# Designing a minibinder for a TNT domain-containing protein

The target was a TNT domain-containing protein from the Terrabacteria group.

Target sequence: MTIADVRPTLDQLGYTNRFVQLPGEQQHEPPVEGALRIVPVDAQAMQGQDWALEVVDYGAPRRLAVARTEDEAVEMLRRFLNRPFPAAHDISRHELEGLRERAAGSYPQLAQQVQNAGPAGLTIQIPADVPVDRLGGPDGYLLHPLDTPFPARSLPPTALADTDVHRYVVSRPFLVTVRFVQPWFEQPGGALRFAIADPSLTVRDLVVDGSLTRLRLV

Starting binder sequence: GYKLIYKGDNVRVWKADGVVYVVIQIENDPDAYEEALEIAEEVAEVIAEKLGEDEEEILEELEEKLEEKFEKYKGSEEIILYILVEIPLN

Predicted starting complex, target first:
Amino acid sequence: MTIADVRPTLDQLGYTNRFVQLPGEQQHEPPVEGALRIVPVDAQAMQGQDWALEVVDYGAPRRLAVARTEDEAVEMLRRFLNRPFPAAHDISRHELEGLRERAAGSYPQLAQQVQNAGPAGLTIQIPADVPVDRLGGPDGYLLHPLDTPFPARSLPPTALADTDVHRYVVSRPFLVTVRFVQPWFEQPGGALRFAIADPSLTVRDLVVDGSLTRLRLV
Amino acid sequence: GYKLIYKGDNVRVWKADGVVYVVIQIENDPDAYEEALEIAEEVAEVIAEKLGEDEEEILEELEEKLEEKFEKYKGSEEIILYILVEIPLN
Repeated sequence: MTIADVRPTLDQLGYTNRFVQLPGEQQHEPPVEGALRIVPVDAQAMQGQDWALEVVDYGAPRRLAVARTEDEAVEMLRRFLNRPFPAAHDISRHELEGLRERAAGSYPQLAQQVQNAGPAGLTIQIPADVPVDRLGGPDGYLLHPLDTPFPARSLPPTALADTDVHRYVVSRPFLVTVRFVQPWFEQPGGALRFAIADPSLTVRDLVVDGSLTRLRLV
Repeated sequence: GYKLIYKGDNVRVWKADGVVYVVIQIENDPDAYEEALEIAEEVAEVIAEKLGEDEEEILEELEEKLEEKFEKYKGSEEIILYILVEIPLN
């Protein structure tokens, strides 16, 4: 089975070329946020080809896995599309605002500490009960304080392609590097940004292991 | 990349290669859809003027895509909506 052979099945499942891009297919410019790609690891390989699975995370590719054959690449894609994502916990607006208000009291001091730490940012354990959110799917590593305004995130406008705001609460502390968002995409930035410190982990991994709990506003 | 071509009170418009991105920020109240359509009129005029596009065609596309977006927001508990509309350019 070649990678190209799966295109009809992907289309039937609604994974068009916009959302899952196979080798040799037309690229989207700018990259579609959250799209998956299978790309050759070495485009110049004369023998044997390794294949990488990538996701577009905030306008840039992020490598998720590598396969050594086309059959393995197809299975890698299938496993990724079927990975578990634990169910969201229902939360009322009132409860969520309570979490936000309790966490917000610490943000001025945190901002001062981040300013003092300089460009490298400040690595901390983000405490339990801090609500955070993210635009885009769970296979990235950037989070913000709940309800951070879009312009303060300096994300490409394509980050809004998924119309849902994805909300979480910290259930078990984990390490993040905190920085201020720099201006980008002609947006002002300035928000606090929590980057998962372990480069091998995504938001999905933290939900699976119970460090983050997904929230559904009801 | 992206060049900001318009910034209004509740809307930002970017041009990228072959596409325009419109981001509308709007309060999620019963009037939100009607208010978004008013913003679409403003945006269509701007896109036509700045990019030499047909204002009526741009407005029709904006209105169609906004209708689709608001169907997805039906029953949403969000306080503020950030609505992305992508307009391909020929």

All structures and binding effects here are computational predictions, not experimental measurements.

## Tyr2 to Phe

Mutating the binder's Tyr2 to Phe was predicted to be advantageous. The starting design had no reliable placement on the target, whereas this candidate docked with Phe2, a loop residue, against target Pro30, Pro156, Pro157, Thr158 and Phe185. This largely nonpolar patch may suit a ring without a hydroxyl. The candidate became the best design so far.

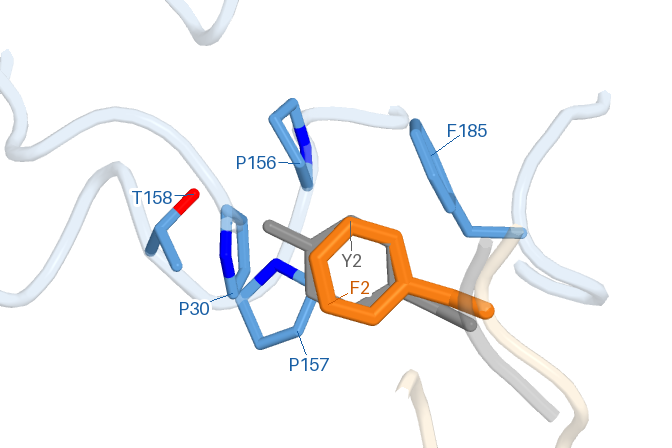
Tyr2 to Phe beside target Pro30, Pro156, Pro157, Thr158 and Phe185, with the old side chain gray, the new one orange and target residues blue. Each close-up shows one of several predicted models, with close polar atoms joined by dashes; the text follows the consensus of the predictions, so the two can differ.

## Arg12 to Met, Ala16 to Arg and Glu77 to Asp

Together, these mutations were predicted to be severely damaging, and the binder lost its defined position. Arg12 had rested against target Pro151, while Ala16 had made no lasting contact. Glu77 had touched target Leu217 and formed a backbone hydrogen bond to target Arg93. No single mutation could be blamed.

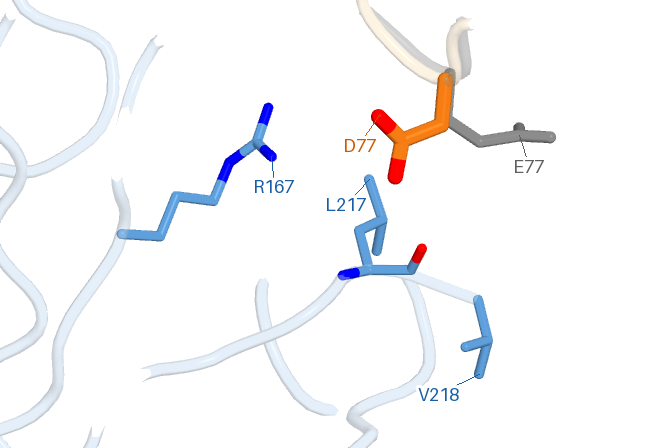
Glu77 to Asp, overlaid on the earlier pose, near target Arg167, Leu217 and Val218.

## Glu78 to Met

Changing Glu78 to Met was predicted to be highly damaging. This loop glutamate had formed a salt bridge with target Arg167. Uncharged methionine cannot replace that pairing, which probably explains why no convincing complex remained.

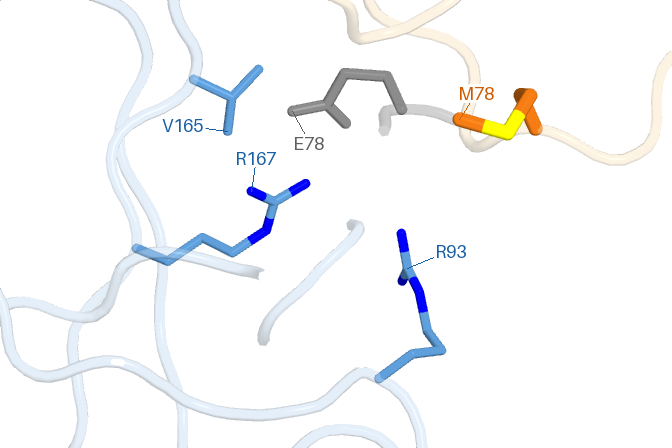
Glu78 to Met, overlaid on the earlier pose, near target Arg93, Val165 and Arg167.

## Leu84 to Met

For Leu84 to Met, the predicted effect was strongly damaging. From the binder's fourth strand, leucine had nestled against target Pro157, Leu160 and Ala161. Methionine is also hydrophobic, yet docking became uncertain, suggesting that leucine's branched shape mattered.

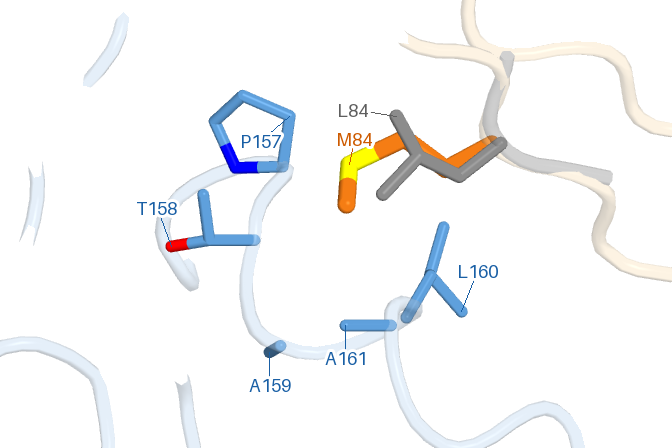
Leu84 to Met, overlaid on the earlier pose, beside target Pro157, Leu160 and Ala161.

## Tyr21 to Phe, Tyr73 to Ile and Glu86 to Leu

This combination was predicted to be very damaging and left no dependable binding arrangement. Of the original residues, only Tyr21 had consistently met the target, at Pro30, Pro157 and Thr158. Losing its hydroxyl may have mattered, but the other mutations could have disturbed the binder's fold.

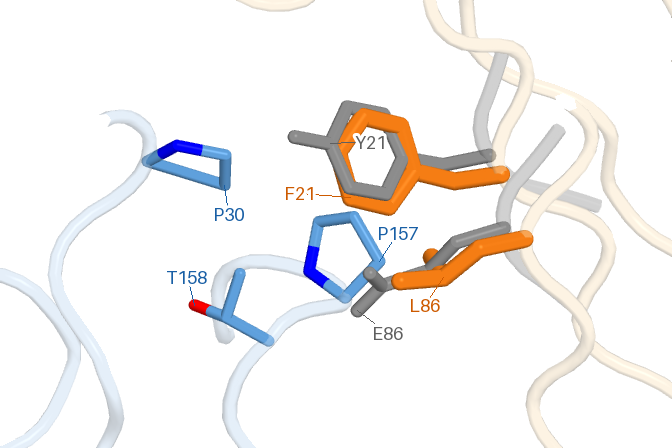
Tyr21 to Phe and Glu86 to Leu, shown with target Pro30, Pro157 and Thr158.

## Asp17 to Gly

Replacing Asp17 with Gly was predicted to be advantageous. The loop aspartate had grazed target Glu29, and glycine lightly touched both Glu29 and Pro30. Elsewhere, binder Glu77 gained a salt bridge with target Arg93. Removing a negative charge near Glu29, or freeing the loop, may have helped. Gly17 joined Phe2 in the best design so far.

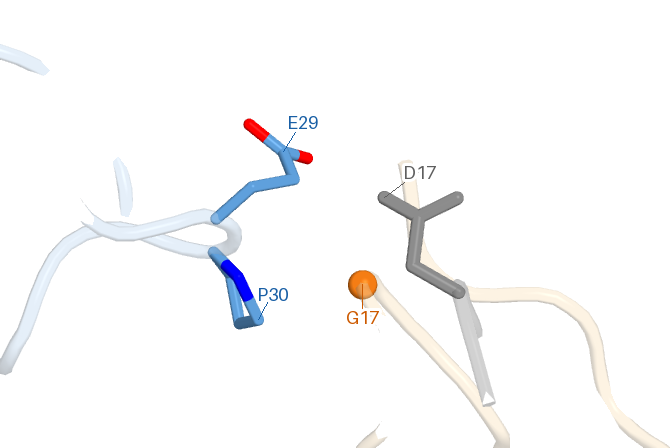
Asp17 to Gly near target Glu29 and Pro30.

## Leu4 to Ile, Ala16 to Leu and Gln25 to Val

These strand mutations were jointly predicted to be severely damaging. Leu4 had lain against target Glu186 and Ala16 against target Pro30, while Gln25 had skimmed target Pro151. The candidate had no credible placement, and these contacts did not reveal which change was responsible.

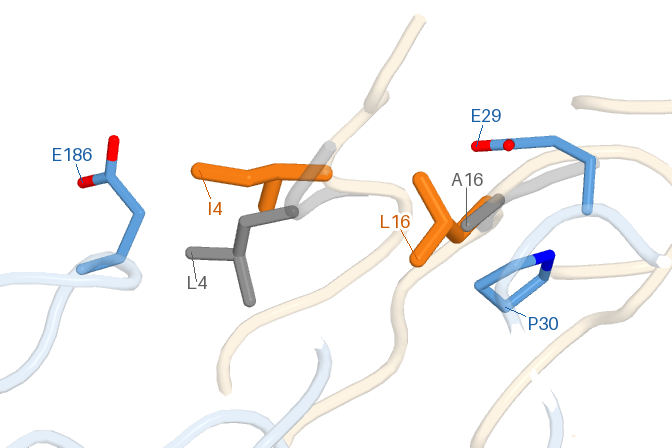
Ala16 to Leu and Leu4 to Ile, overlaid on the earlier pose, near target Glu29, Pro30 and Glu186.

## Phe2 to Asp, Trp14 to Phe and Gly17 to Arg

The prediction for this set was strongly damaging, with no settled complex. Phe2 had covered the target's proline-rich patch, Trp14 had contacted target Pro157 and Gln187, and Gly17 had brushed target Glu29 and Pro30. Putting a charge on the nonpolar patch and shrinking the tryptophan were both plausible causes, although no mutation was isolated.

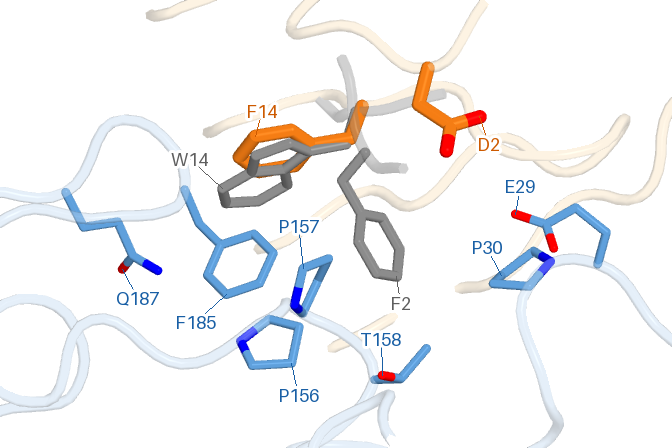
Phe2 to Asp and Trp14 to Phe, overlaid on the earlier pose, near target Pro30, Pro156, Pro157, Phe185 and Gln187.

## Val23 to Leu

Enlarging Val23 to Leu was predicted to be highly damaging. Valine, on the third strand, had fitted against target Phe150, Pro157 and Leu160. The loss of reliable docking suggested that this hydrophobic site had little room for an extra carbon.

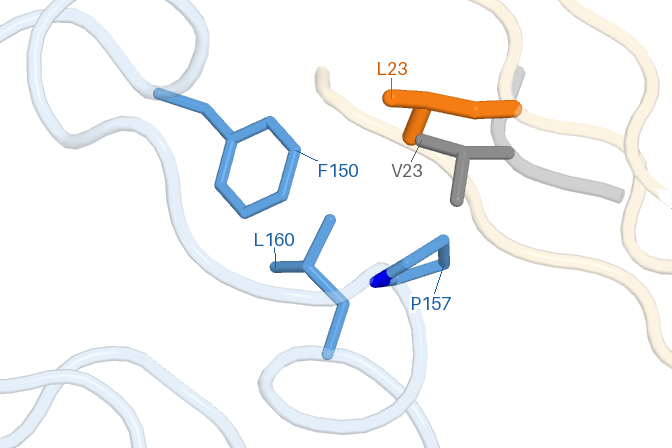
Val23 to Leu beside target Phe150, Pro157 and Leu160.

## Arg12 to Pro

Arg12 to Pro was predicted to be very damaging, leaving the binder's position unresolved. Arginine had made only glancing contact with target Pro151, Glu186, Gln187 and Pro188. The likelier problem was the backbone: proline lacks an amide hydrogen and could have distorted the second strand.

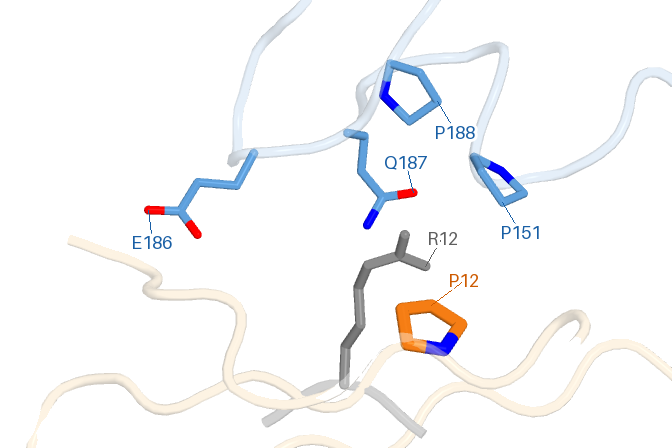
Arg12 to Pro near target Pro151, Glu186, Gln187 and Pro188.

## Phe2 to Trp, Ile79 to Glu and Ile80 to Pro

As a group, these mutations were predicted to be tolerated. Trp2 met the same target residues as Phe2, so the patch apparently accepted a larger aromatic ring. Binder positions 79 and 80 had no persistent target contact before or after. With no clear gain, the mutations were not carried forward.

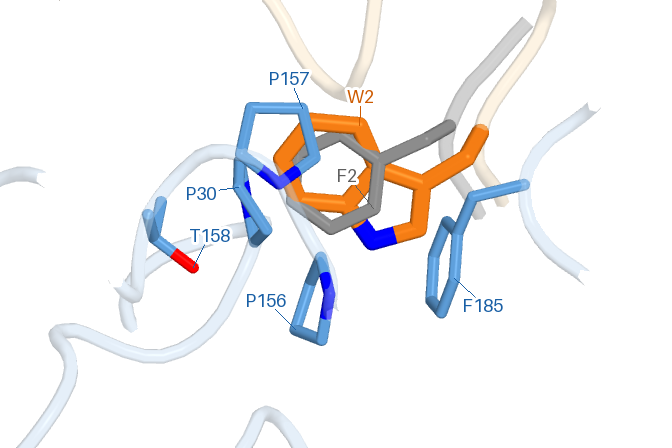
Phe2 to Trp beside target Pro30, Pro156, Pro157, Thr158 and Phe185.

## Phe2 to Leu, Arg12 to Gln and Val23 to Ile

This candidate's mutations were predicted to be severely damaging, and it did not dock convincingly. It removed the ring from the target's proline-rich patch, replaced a marginally contacting arginine, and added bulk against target Phe150, Pro157 and Leu160. The last change echoed Val23 to Leu, but the effects could not be separated.

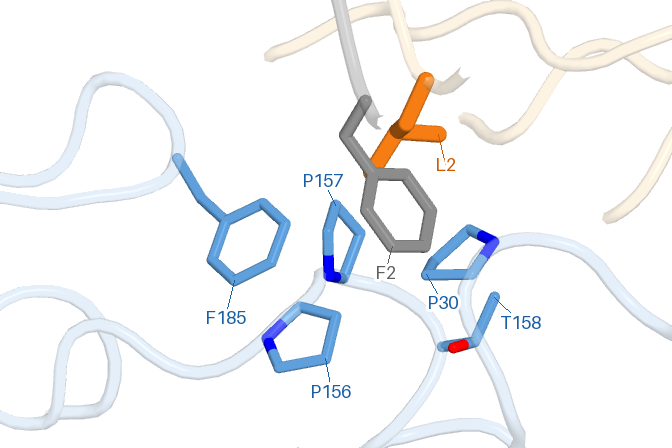
Phe2 to Leu beside target Pro30, Pro156, Pro157, Thr158 and Phe185.

## Phe2 to Ile

On its own, Phe2 to Ile was predicted to be strongly damaging. Without the ring against target Pro30, Pro156, Pro157, Thr158 and Phe185, no trustworthy complex emerged. Hydrophobicity alone seemed insufficient, perhaps because flat aromatic faces stack well against prolines.

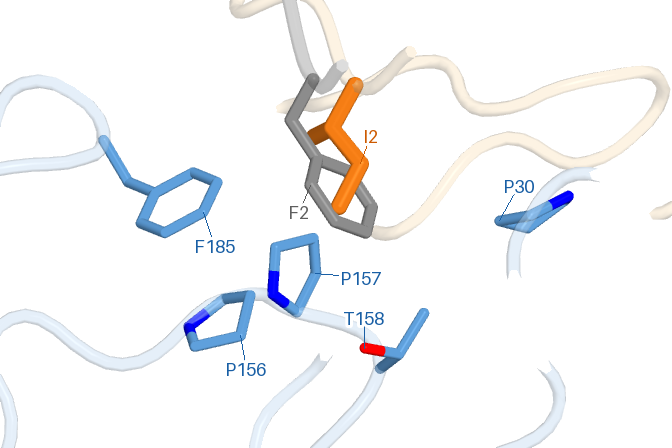
Phe2 to Ile beside target Pro30, Pro156, Pro157, Thr158 and Phe185.

## Tyr73 to Phe

Swapping Tyr73 for Phe was predicted to be tolerated. The tyrosine, on the second helix, had just reached target Thr163, and phenylalanine made no regular contact. The hydroxyl seemed to contribute little, and the best design so far stayed unchanged.

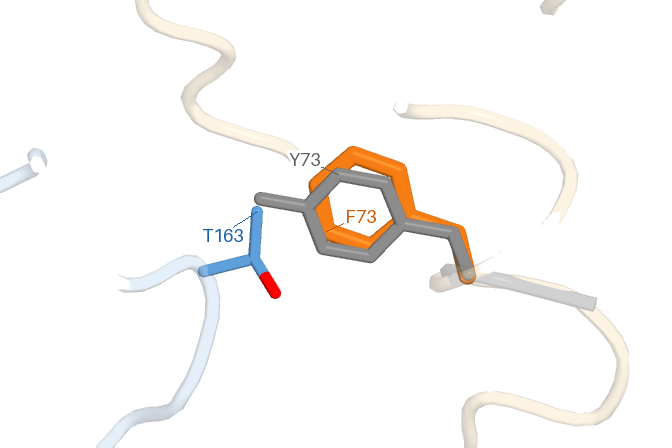
Tyr73 to Phe near target Thr163.

## Tyr82 to Trp

The Tyr82 to Trp mutation was predicted to be tolerated. On the fourth strand, tryptophan preserved tyrosine's contacts with target Phe150, Pro151 and Leu160 and also reached Pro149. The wider coverage brought no clear benefit, so Tyr82 was retained.

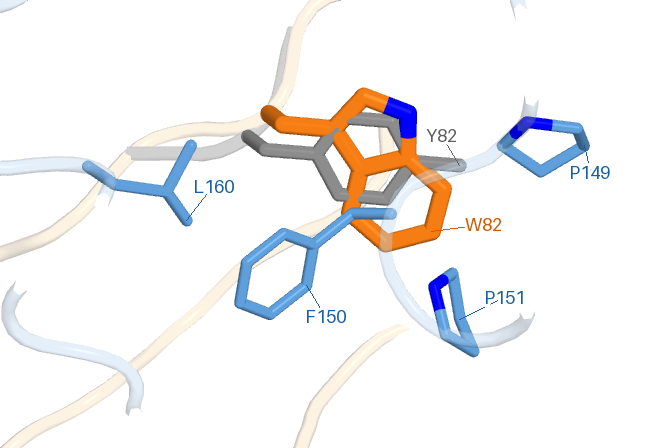
Tyr82 to Trp beside target Pro149, Phe150, Pro151 and Leu160.

## Ala16 to Arg, Tyr33 to Phe and Ile79 to Asp

In combination, these mutations were predicted to be highly advantageous. Ala16 had touched only target Pro30. Arg16 lay along target Glu29, Pro30 and Pro31, formed a salt bridge with Glu29 and hydrogen-bonded to the backbone of target Gly59. Positions 33 and 79 made no lasting target contact in either design. Elsewhere, binder Lys7 gained a salt bridge with target Glu186, and Val19 met target Pro30 as Phe2 lost it.

Arg16 was a plausible contributor but was never tested alone. It had also appeared in a damaging combination, with different accompanying mutations and Asp17 still present. All three mutations entered the best design so far.

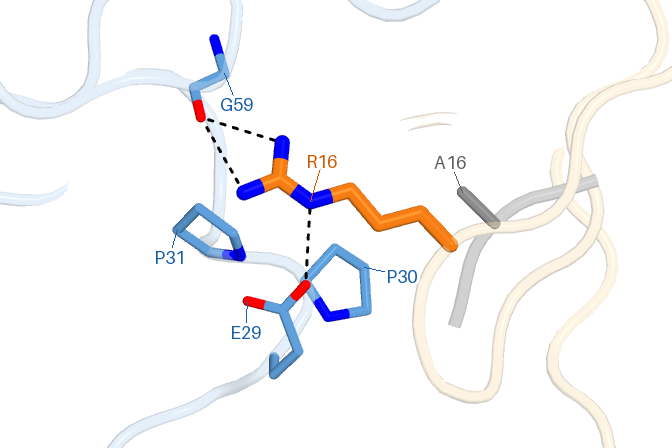
Ala16 to Arg beside target Glu29, Pro30, Pro31 and Gly59.

## Phe2 to Met, Arg12 to His and Tyr21 to Val

Made together, these changes were predicted to be very damaging, and the docking became unreliable. Phe2 and Tyr21 had both covered target Pro157 and Thr158, whereas Arg12 had only brushed target Glu186. Losing both rings offered a likely, though unproven, explanation.

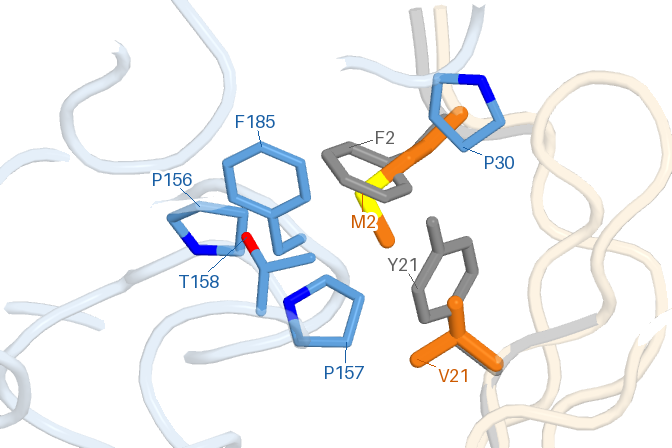
Phe2 to Met and Tyr21 to Val, overlaid on the earlier pose, near target Pro30, Pro156, Pro157, Thr158 and Phe185.

## Arg12 to Met

Alone, Arg12 to Met was predicted to be tolerated. Methionine settled against target Glu186, which arginine had merely grazed. A positive charge appeared unnecessary here, consistent with proline having harmed the backbone. The mutation was not kept.

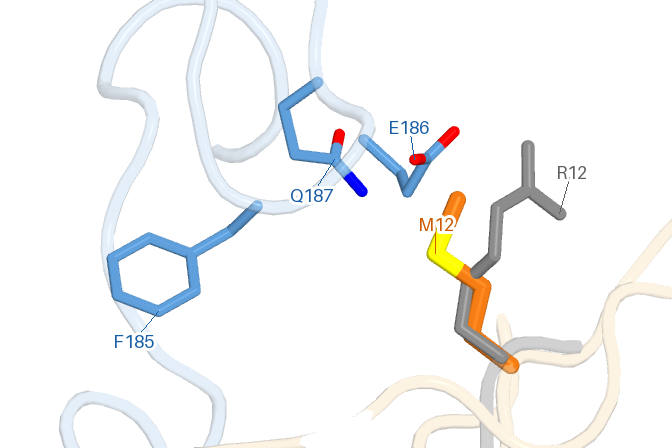
Arg12 to Met near target Phe185, Glu186 and Gln187.

## The final design

The best design overall carried Tyr2 to Phe, Ala16 to Arg, Asp17 to Gly, Tyr33 to Phe and Ile79 to Asp. It was predicted to be far better than the start, with a confidently modelled interface.

Final binder sequence: GFKLIYKGDNVRVWKRGGVVYVVIQIENDPDAFEEALEIAEEVAEVIAEKLGEDEEEILEELEEKLEEKFEKYKGSEEDILYILVEIPLN

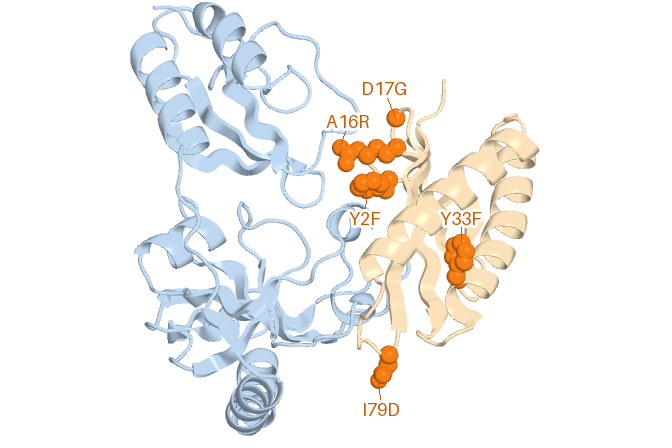
The final complex, with the target pale blue, the binder pale orange and side chains that differ from the start as orange spheres.

## What this target wants from a binder

The predictions favored closely fitted nonpolar contacts around target Pro157 and Leu160. Binder position 2 needed an aromatic ring, with Phe preferred to Tyr and Trp tolerated. Val23 and Leu84 were sensitive even to conservative changes, while position 82 accepted Tyr or Trp. Trp14 and Tyr21 also covered this surface, although neither was mutated alone.

Around that core, the predictions favored complementary charges: binder Glu78 with target Arg167, Glu77 with target Arg93, Lys7 with target Glu186, and Arg16 with target Glu29. Only Glu78 was tested individually. Near target Glu29, glycine suited binder position 17 better than aspartate.

They argued against a nonaromatic residue at position 2, proline at 12, extra bulk at 23, loss of the charge at 78 and methionine at 84.